Designing a nanobody against an HTH MarR-type domain-containing protein

A proline at the start of a helix was the most distinctive residue of this site on the target, an HTH MarR-type domain-containing protein. Its nonpolar ring lay near charged residues of the same helix and a strand carrying tyrosine, arginine and glutamate. All structures and binding effects here came from computation, and none was measured.

Target sequence: MPDRARDKRTETASEGGAERLNELIGFHLRQASIFDLQGALSALAPTELRTVPVSVLMCIVEHPGLSAADTCRRLRIKRANIVPILSDLEKRGLIYRETDPGDQRIQHLFPTPEGAQTARTAFAALVAHEDRLLARLDPSERAMLRTLLTKIWQQS

Starting nanobody (VHH) sequence: EVQLVESGGGLVQPGGSLTLSCAASGSTFSSLLMAWYRQAPGKKRELVAGISSSGITYYMDSVKGRFTISRDNAKNSVYLQMNSLRAEDTAVYYCAAVRIGSSGTAKTYWGQGTLVTVSS

Modelled complex:
């Protein structure tokens, strides 16, 4: 409700507590992340997939034959969280798996052609969403933002 | 259940073209996902291209724009047109037919392979 938020914004801004939060980069990262996630979920609605399942699908499309463990490692997600995602992608006909011929405990993940098409459509939608999200940033600011964020979370 | 026979492999110079064919028998071809894989010496077999029963195609980045997969359900055949061939395309090419079960677990049937050598 935008109108109610205006009254609450006035109270929050005048009380001073929010000003100390504004000094923290982490607060701004959280606020930007909320905007990004909301827009990304809206952009992905035609695919009926949420952002993490799309990331899993894209990983499998880029690296056919990975195991679930390898996929978790690459995407930094927990094993328990990937199982229902893989099950849903399989049920949708977007991926399939084969048992390793030398070790029955290992299953390799492959995209279907429909899965690869869905990944392409999803990625294009996310690109369009990011263009809208970052519309106030020029190309050099976007490049710097990507660099700085990468420095924060990508540790070799 | 599904028998696959590849043909069309051979020796070709860099920049050349080659068409691989795969004839299928023993199952309802029109319902299967068809794919081409390749295996270079000392490497794992890798997916090259796939085509769904409805005709949706998929290509690995290394071959996109150079290779075209197609199917002819009337002839129970799948094809791989390979253009602008490079030395790194040298491999044994395998036709694969994939039957995906209701649980998402697949059974893949393989041909015996056809050798493609790209060399001057």
């Amino acid at each position: 409700m935008p109108d109610r938020a205006r009254d609450k914004r006035t109270e929050t801004a005048s009380e001073g507590g929010a000003e100390r939060l504004n000094e923290l980069i982490g607060f701004h990262l959280r606020q930007a992340s909320i905007f990004d996630l909301q827009g990304a979920l809206s952009a992905l609605a035609p695919t009926e997939l949420r952002t993490v399942p799309v990331s899993v699908l894209m990983c499998i499309v880029e690296h056919p034959g990975l195991s679930a463990a390898d996929t978790c490692r690459r995407l930094r997600i927990k094993r328990a969280n990937i199982v229902p995602i893989l099950s849903d992608l399989e049920k949708r006909g977007l991926i399939y798996r084969e048992t390793d011929p030398g070790d029955q405990r290992i299953q390799h993940l492959f995209p279907t052609p429909e899965g690869a098409q869905t990944a392409r459509t999803a990625f294009a939608a996310l690109v369009a969403h990011e263009d809208r999200l970052l519309a106030r940033l020029d190309p050099s600011e976007r490049a710097m933002l990507r660099t700085l964020l990468t420095k924060i979370w990508q540790q070799s | 259940e599904v028998q696959l026979v590849e043909s069309g492999g051979g020796l070709v110079q860099p920049g050349g073209s080659l068409t691989l064919s795969c004839a299928a028998s023993g199952s309802t071809f029109s319902s299967l996902l068809m794919a081409w894989y390749r295996q270079a010496p000392g490497k794992k077999r890798e997916l090259v291209a796939g085509i769904s029963s409805s005709g949706i195609t998929y290509y690995m980045d290394s071959v996109k724009g150079r290779f075209t997969i197609s199917r002819d359900n009337a002839k129970n055949s799948v094809y791989l047109q390979m253009n602008s061939l490079r030395a790194e395309d040298t491999a044994v090419y395998y036709c694969a037919a994939v039957r995906i079960g209701s649980s998402g677990t697949a059974k893949t049937y393989w041909g015996q392979g056809t050798l493609v050598t790209v060399s001057s």

Residues were numbered sequentially along each chain, without an antibody numbering scheme. Each mutation was made in the nanobody and compared with the parent sequence, meaning the best design up to that point.

Trial 1 changed tyrosine 58 to aspartate in CDR2 and was predicted to be beneficial. The tyrosine had rested against the target's Val61, Pro111, Pro113 and Ala116 and hydrogen bonded to the Val61 backbone. Aspartate kept the Pro113 and Ala116 contacts and formed a salt bridge with target Arg120. Elsewhere, binder Ser54 gained a hydrogen bond to target Glu114, while binder Leu47 left target Pro64. The new polar interactions probably outweighed the lost packing, and Asp58 was carried forward.

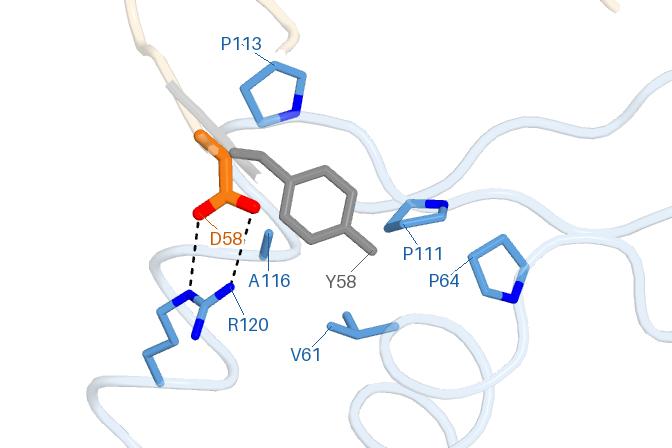
Tyrosine 58 to aspartate, with the old side chain in gray, the new one in orange, and target residues including Val61, Pro113, Ala116 and Arg120 in blue. The close-ups each come from a single predicted structure, whose polar contacts are dashed; the discussion ignores those that don't recur across predictions.

Trial 2, alanine 106 to glycine in CDR3, gave a better predicted binder. Alanine had touched target Tyr96 and made a backbone-to-backbone hydrogen bond with target Arg97. Glycine kept only the hydrogen bond, so no added contact explained the gain. Removing the methyl group may have let the loop lie more comfortably along the strand. Gly106 joined the parent sequence.

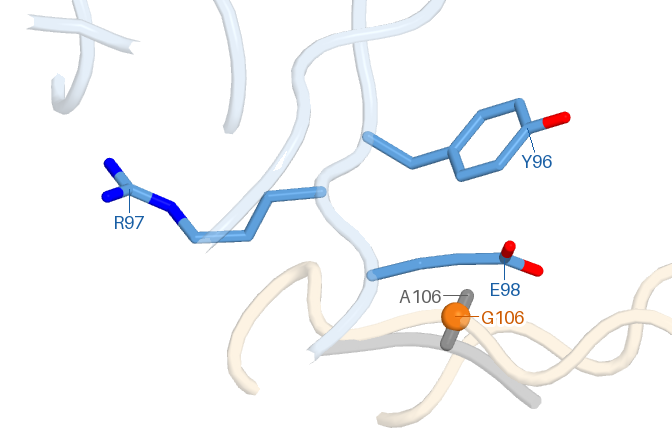
Alanine 106 to glycine, beside target Tyr96, Arg97 and Glu98.

In trial 3, leucine 33 to tryptophan in CDR1 was computed to be highly unfavorable. Leucine had sat against target Thr112 and Pro113, whereas the variant could not be placed on the target with confidence. The indole was probably too large for a space that suited a branched aliphatic side chain.

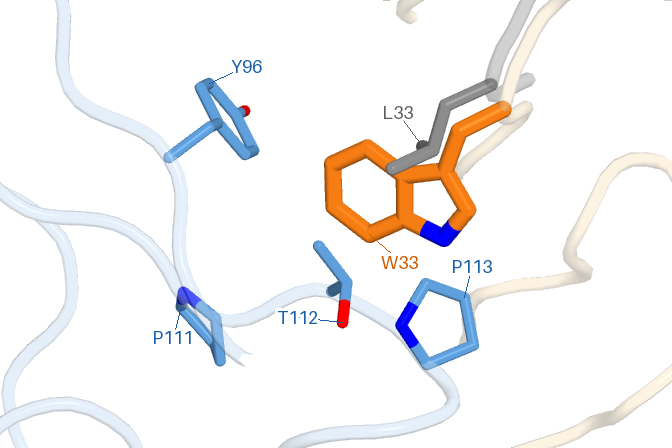
Leucine 33 to tryptophan, with target Tyr96, Pro111, Thr112 and Pro113.

Trial 4 took glycine 106 to tyrosine in CDR3, and the result was far inferior by the score. The parent's backbone hydrogen bond to target Arg97 gave way to a complex with no reliable arrangement. Such a bond needs the main chains close together, which an aromatic ring may have prevented.

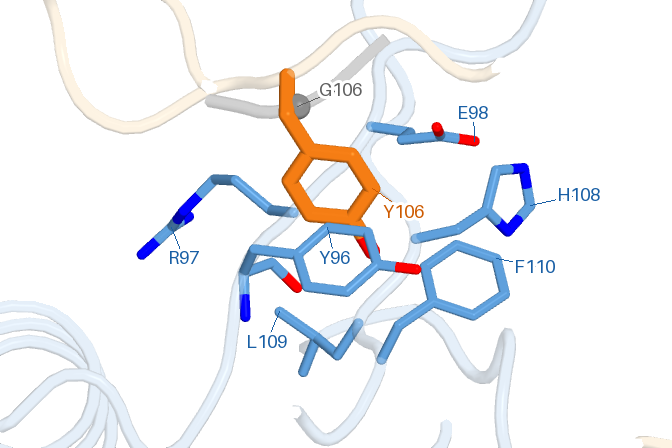
Glycine 106 to tyrosine, laid onto the parent's pose near target Tyr96, Arg97, Glu98 and Phe110.

Glycine 106 to histidine, in trial 5, was predicted to be strongly deleterious. Where glycine had paired with the backbone of target Arg97, histidine yielded no trustworthy binding mode. A smaller, more polar ring thus fared much like tyrosine, suggesting that bulk was the problem. The parent sequence kept Gly106.

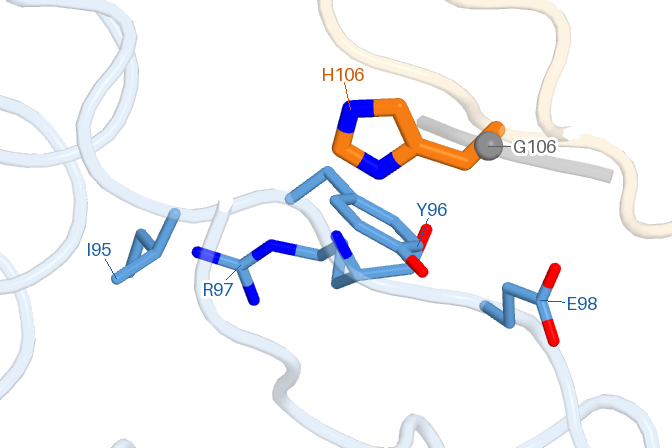
Glycine 106 to histidine, overlaid on the parent's pose with target Ile95, Tyr96, Arg97 and Glu98.

Trial 6 changed glycine 50 to alanine in CDR2 and was computed to be favorable. Both residues only grazed target Pro113, so the contacts did not account for the improvement. Alanine restricts the backbone more than glycine does and may have steadied the base of CDR2. Ala50 was carried forward with Asp58 and Gly106.

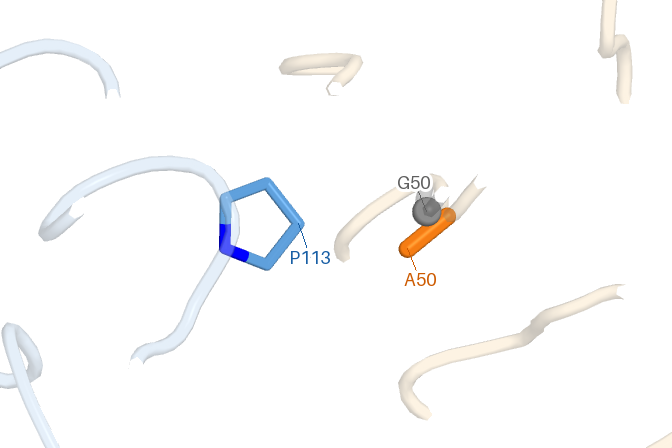
Glycine 50 to alanine, next to target Pro113.

A much poorer predicted binder came from trial 7, leucine 33 to tyrosine in CDR1. Tyrosine still lay against target Thr112 and Pro113, as leucine had, but binder Gly104 lost the backbone hydrogen bond it made to target Arg97 in the parent sequence. Together with the tryptophan result, this suggested that a large aromatic residue here could not fit without disturbing other parts of the interface. Leu33 stayed.

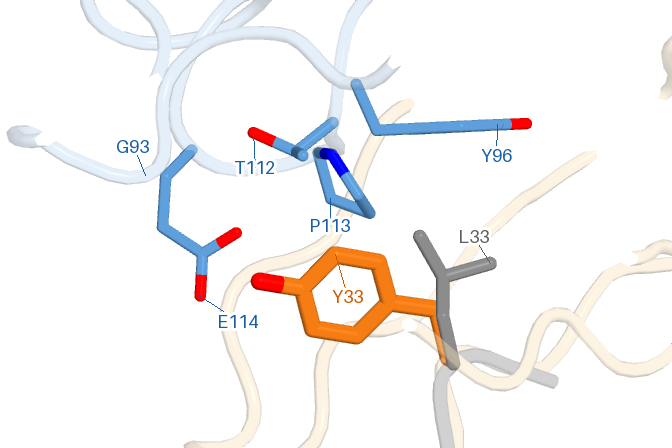
Leucine 33 to tyrosine, among target Tyr96, Thr112, Pro113 and Glu114.

In trial 8, serine 52 to asparagine in CDR2 was far inferior by the score. Serine had both nestled against target Pro113 and hydrogen bonded to target Glu114. Asparagine can also donate hydrogen bonds, yet no dependable complex emerged. Its longer side chain probably did not fit where the small hydroxyl had.

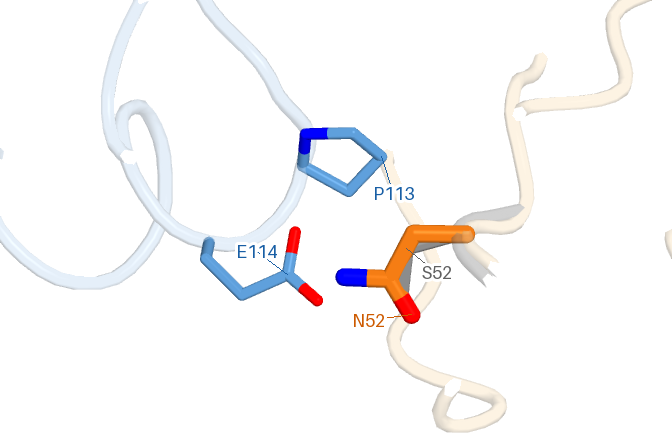
Serine 52 to asparagine, laid onto the parent's pose beside target Pro113 and Glu114.

Trial 9, threonine 105 to glutamate in CDR3, was predicted to be neutral. Either side chain only brushed target Arg97, and no salt bridge formed despite the opposite charges. Binder Ser103 gained a backbone hydrogen bond to that arginine, with no clear overall benefit. A nearby complementary charge was apparently not enough, and Thr105 was retained.

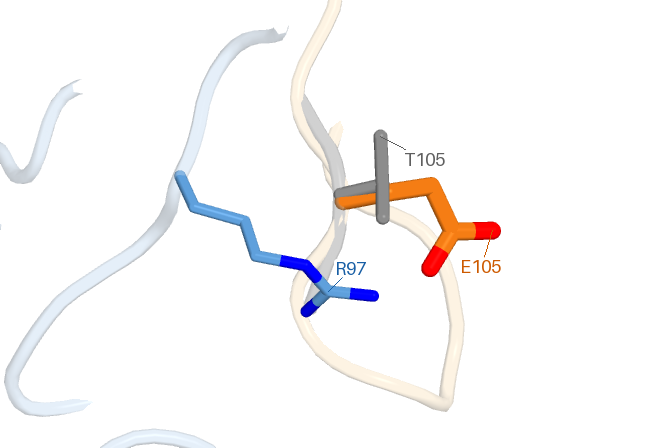
Threonine 105 to glutamate, with target Arg97.

Trial 10 changed serine 52 to arginine in CDR2 and was computed to be very unfavorable. Serine's contacts with target Pro113 and Glu114 disappeared, and the nanobody was modelled in a different position, with the arginine lying against target Phe35 and hydrogen bonding to its backbone. Although arginine complements glutamate in charge, it was probably too long for the original site.

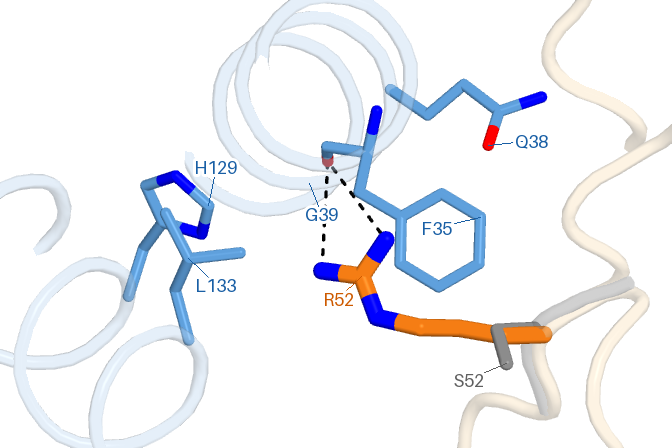
Serine 52 to arginine, with the parent laid onto the variant's pose near target Phe35, Gln38, Gly39, His129 and Leu133.

Serine 52 to glycine made a poorer predicted binder in trial 11. Glycine lost the hydrogen bond to target Glu114 and made only marginal contact with that residue and Pro113. New packing between binder Leu33 and target Tyr96 did not compensate. The penalty was milder than with asparagine or arginine, which suggested that leaving this space empty cost less than overfilling it.

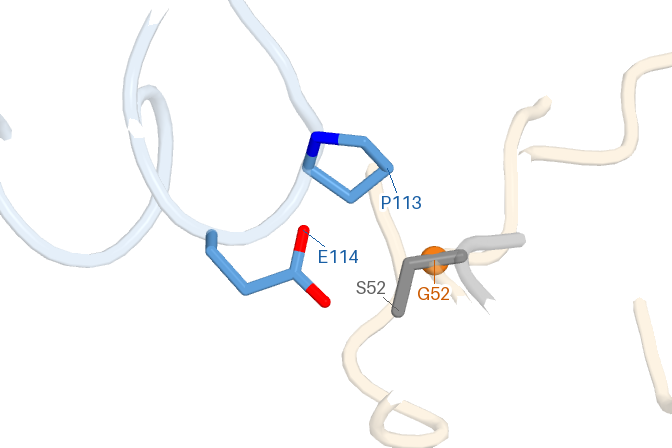
Serine 52 to glycine, beside target Pro113 and Glu114.

In trial 12, glycine 104 to aspartate in CDR3 was predicted to be severely deleterious. Glycine had hydrogen bonded to target Arg97 through the main chain, while the variant's placement was too uncertain to assign contacts. Glycine can adopt backbone angles that strain other residues, and the loop may have depended on that freedom.

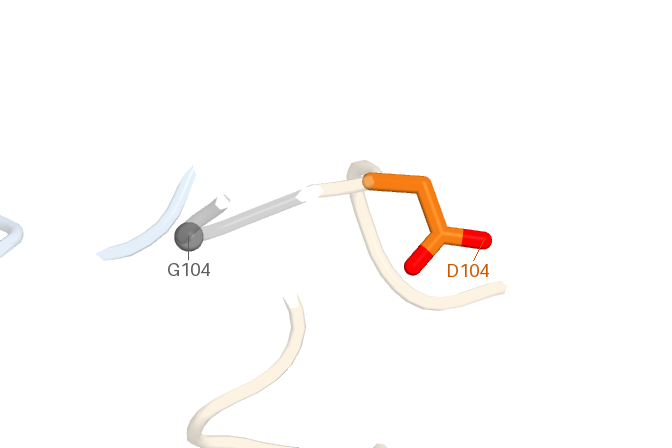
Glycine 104 to aspartate, overlaid on the parent's pose, with no target residue near enough to draw.

Trial 13 took glycine 104 to glutamine and was far inferior by the score. Again, no convincing complex replaced the one in which glycine had paired with target Arg97. Since a neutral side chain also fared badly, loop geometry was a likelier cause than charge. Gly104 remained in the parent sequence.

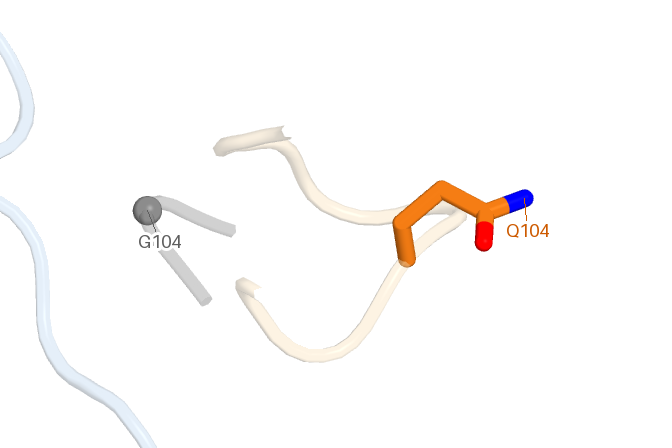
Glycine 104 to glutamine, laid onto the parent's pose, with no target residue within drawing range.

Trial 14, serine 54 to asparagine in CDR2, was about equal to the parent sequence by the score. Both residues hydrogen bonded to target Glu114. Position 54 therefore seemed roomier than position 52, where the same substitution had been costly, even though they shared a partner. The mutation was not carried forward.

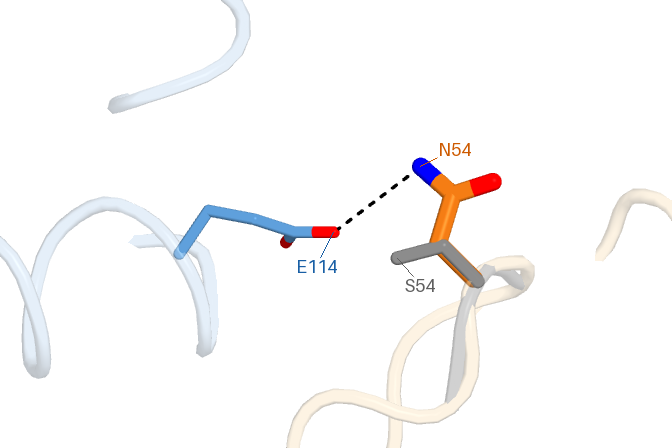
Serine 54 to asparagine, with target Glu114.

Trial 15 changed serine 52 to leucine in CDR2, giving a much poorer predicted binder. Serine's close fit against target Pro113 and Glu114 gave way to an uncertain docking. Leucine might suit a proline ring in principle, but it removed the hydroxyl and added bulk, probably combining the drawbacks of the earlier replacements here.

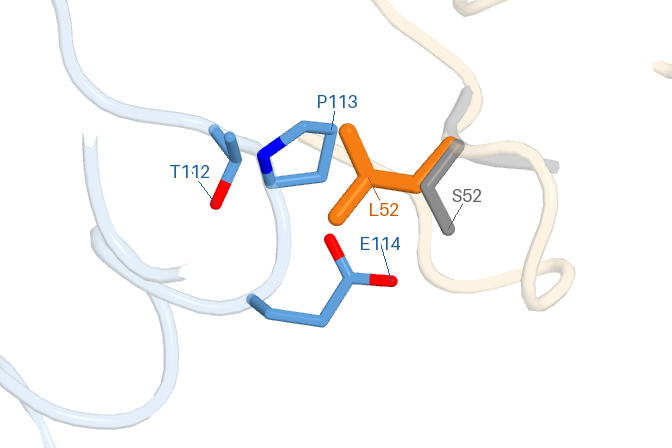
Serine 52 to leucine, overlaid on the parent's pose near target Thr112, Pro113 and Glu114.

Aspartate 58 to histidine in CDR2, trial 16, was computed to be strongly unfavorable. Aspartate had contacted target Pro113 and Ala116 and paired with Arg120, whereas the variant had no well-defined place on the target. Losing the negative charge probably contributed. That could not be the whole explanation, because the starting design had formed a modelled interface with uncharged tyrosine here.

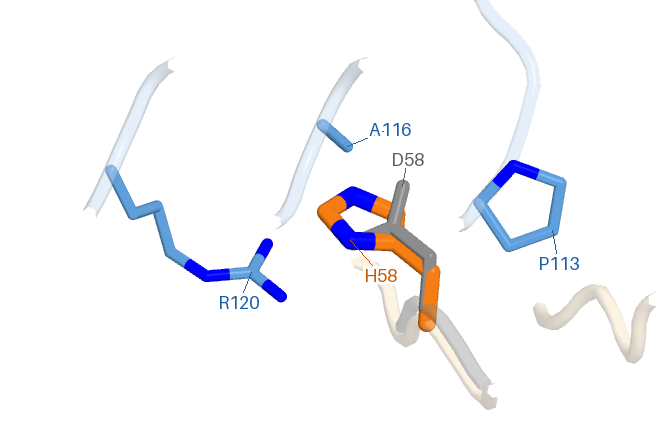
Aspartate 58 to histidine, laid onto the parent's pose with target Pro113, Ala116 and Arg120.

Trial 17 repeated glycine 106 to tyrosine, now in the parent sequence containing Ala50, and was predicted to be highly deleterious. As before, the glycine had bonded to the backbone of target Arg97 and the tyrosine variant could not be positioned reliably. The change in CDR2 had apparently done nothing to make room for a ring in CDR3.

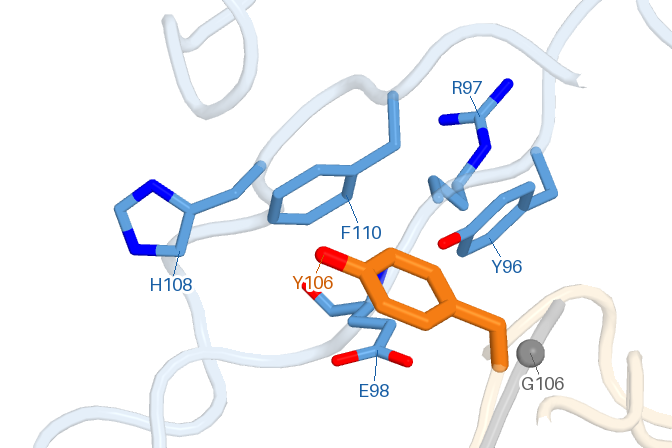
Glycine 106 to tyrosine, overlaid on the parent's pose with target Tyr96, Arg97, Glu98, His108 and Phe110.

The best design overall came from trial 6 and combined tyrosine 58 to aspartate, alanine 106 to glycine and glycine 50 to alanine. It was a far better predicted binder than the starting nanobody, although confidence in its modelled interface was only moderate.

Final sequence: EVQLVESGGGLVQPGGSLTLSCAASGSTFSSLLMAWYRQAPGKKRELVAAISSSGITDYMDSVKGRFTISRDNAKNSVYLQMNSLRAEDTAVYYCAAVRIGSSGTGKTYWGQGTLVTVSS

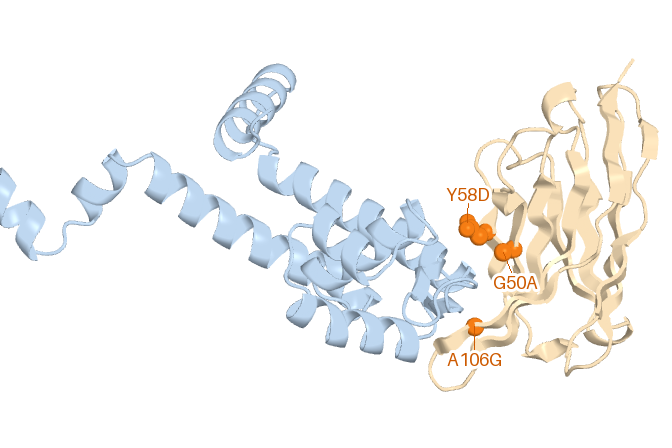
The whole final complex, with the target in pale blue, the binder in pale orange and the side chains that differ from the start as orange spheres.

Around the target's Pro113 helix, the predictions favored compact, closely fitted side chains. Binder Leu33 and Ile56 supplied aliphatic packing on the proline, Ser52 and Ser54 hydrogen bonded to target Glu114, and acidic Asp58 paired with target Arg120. Serine was preferred to everything tried at binder position 52, position 54 also accepted asparagine, and alanine was favored over glycine at 50.

Along the target's strand, the predictions favored glycine at binder positions 104 and 106, where the backbone paired with target Arg97. Binder Val98 and Ile100 covered target Tyr96, and binder Thr108 hydrogen bonded to target Glu98, though these binder residues, like Ile56, were never varied. The changes to avoid in the binder, by these predictions, were aromatic rings at 33 or 106, anything larger than serine at 52, a side chain at 104, and histidine in place of the acid at 58.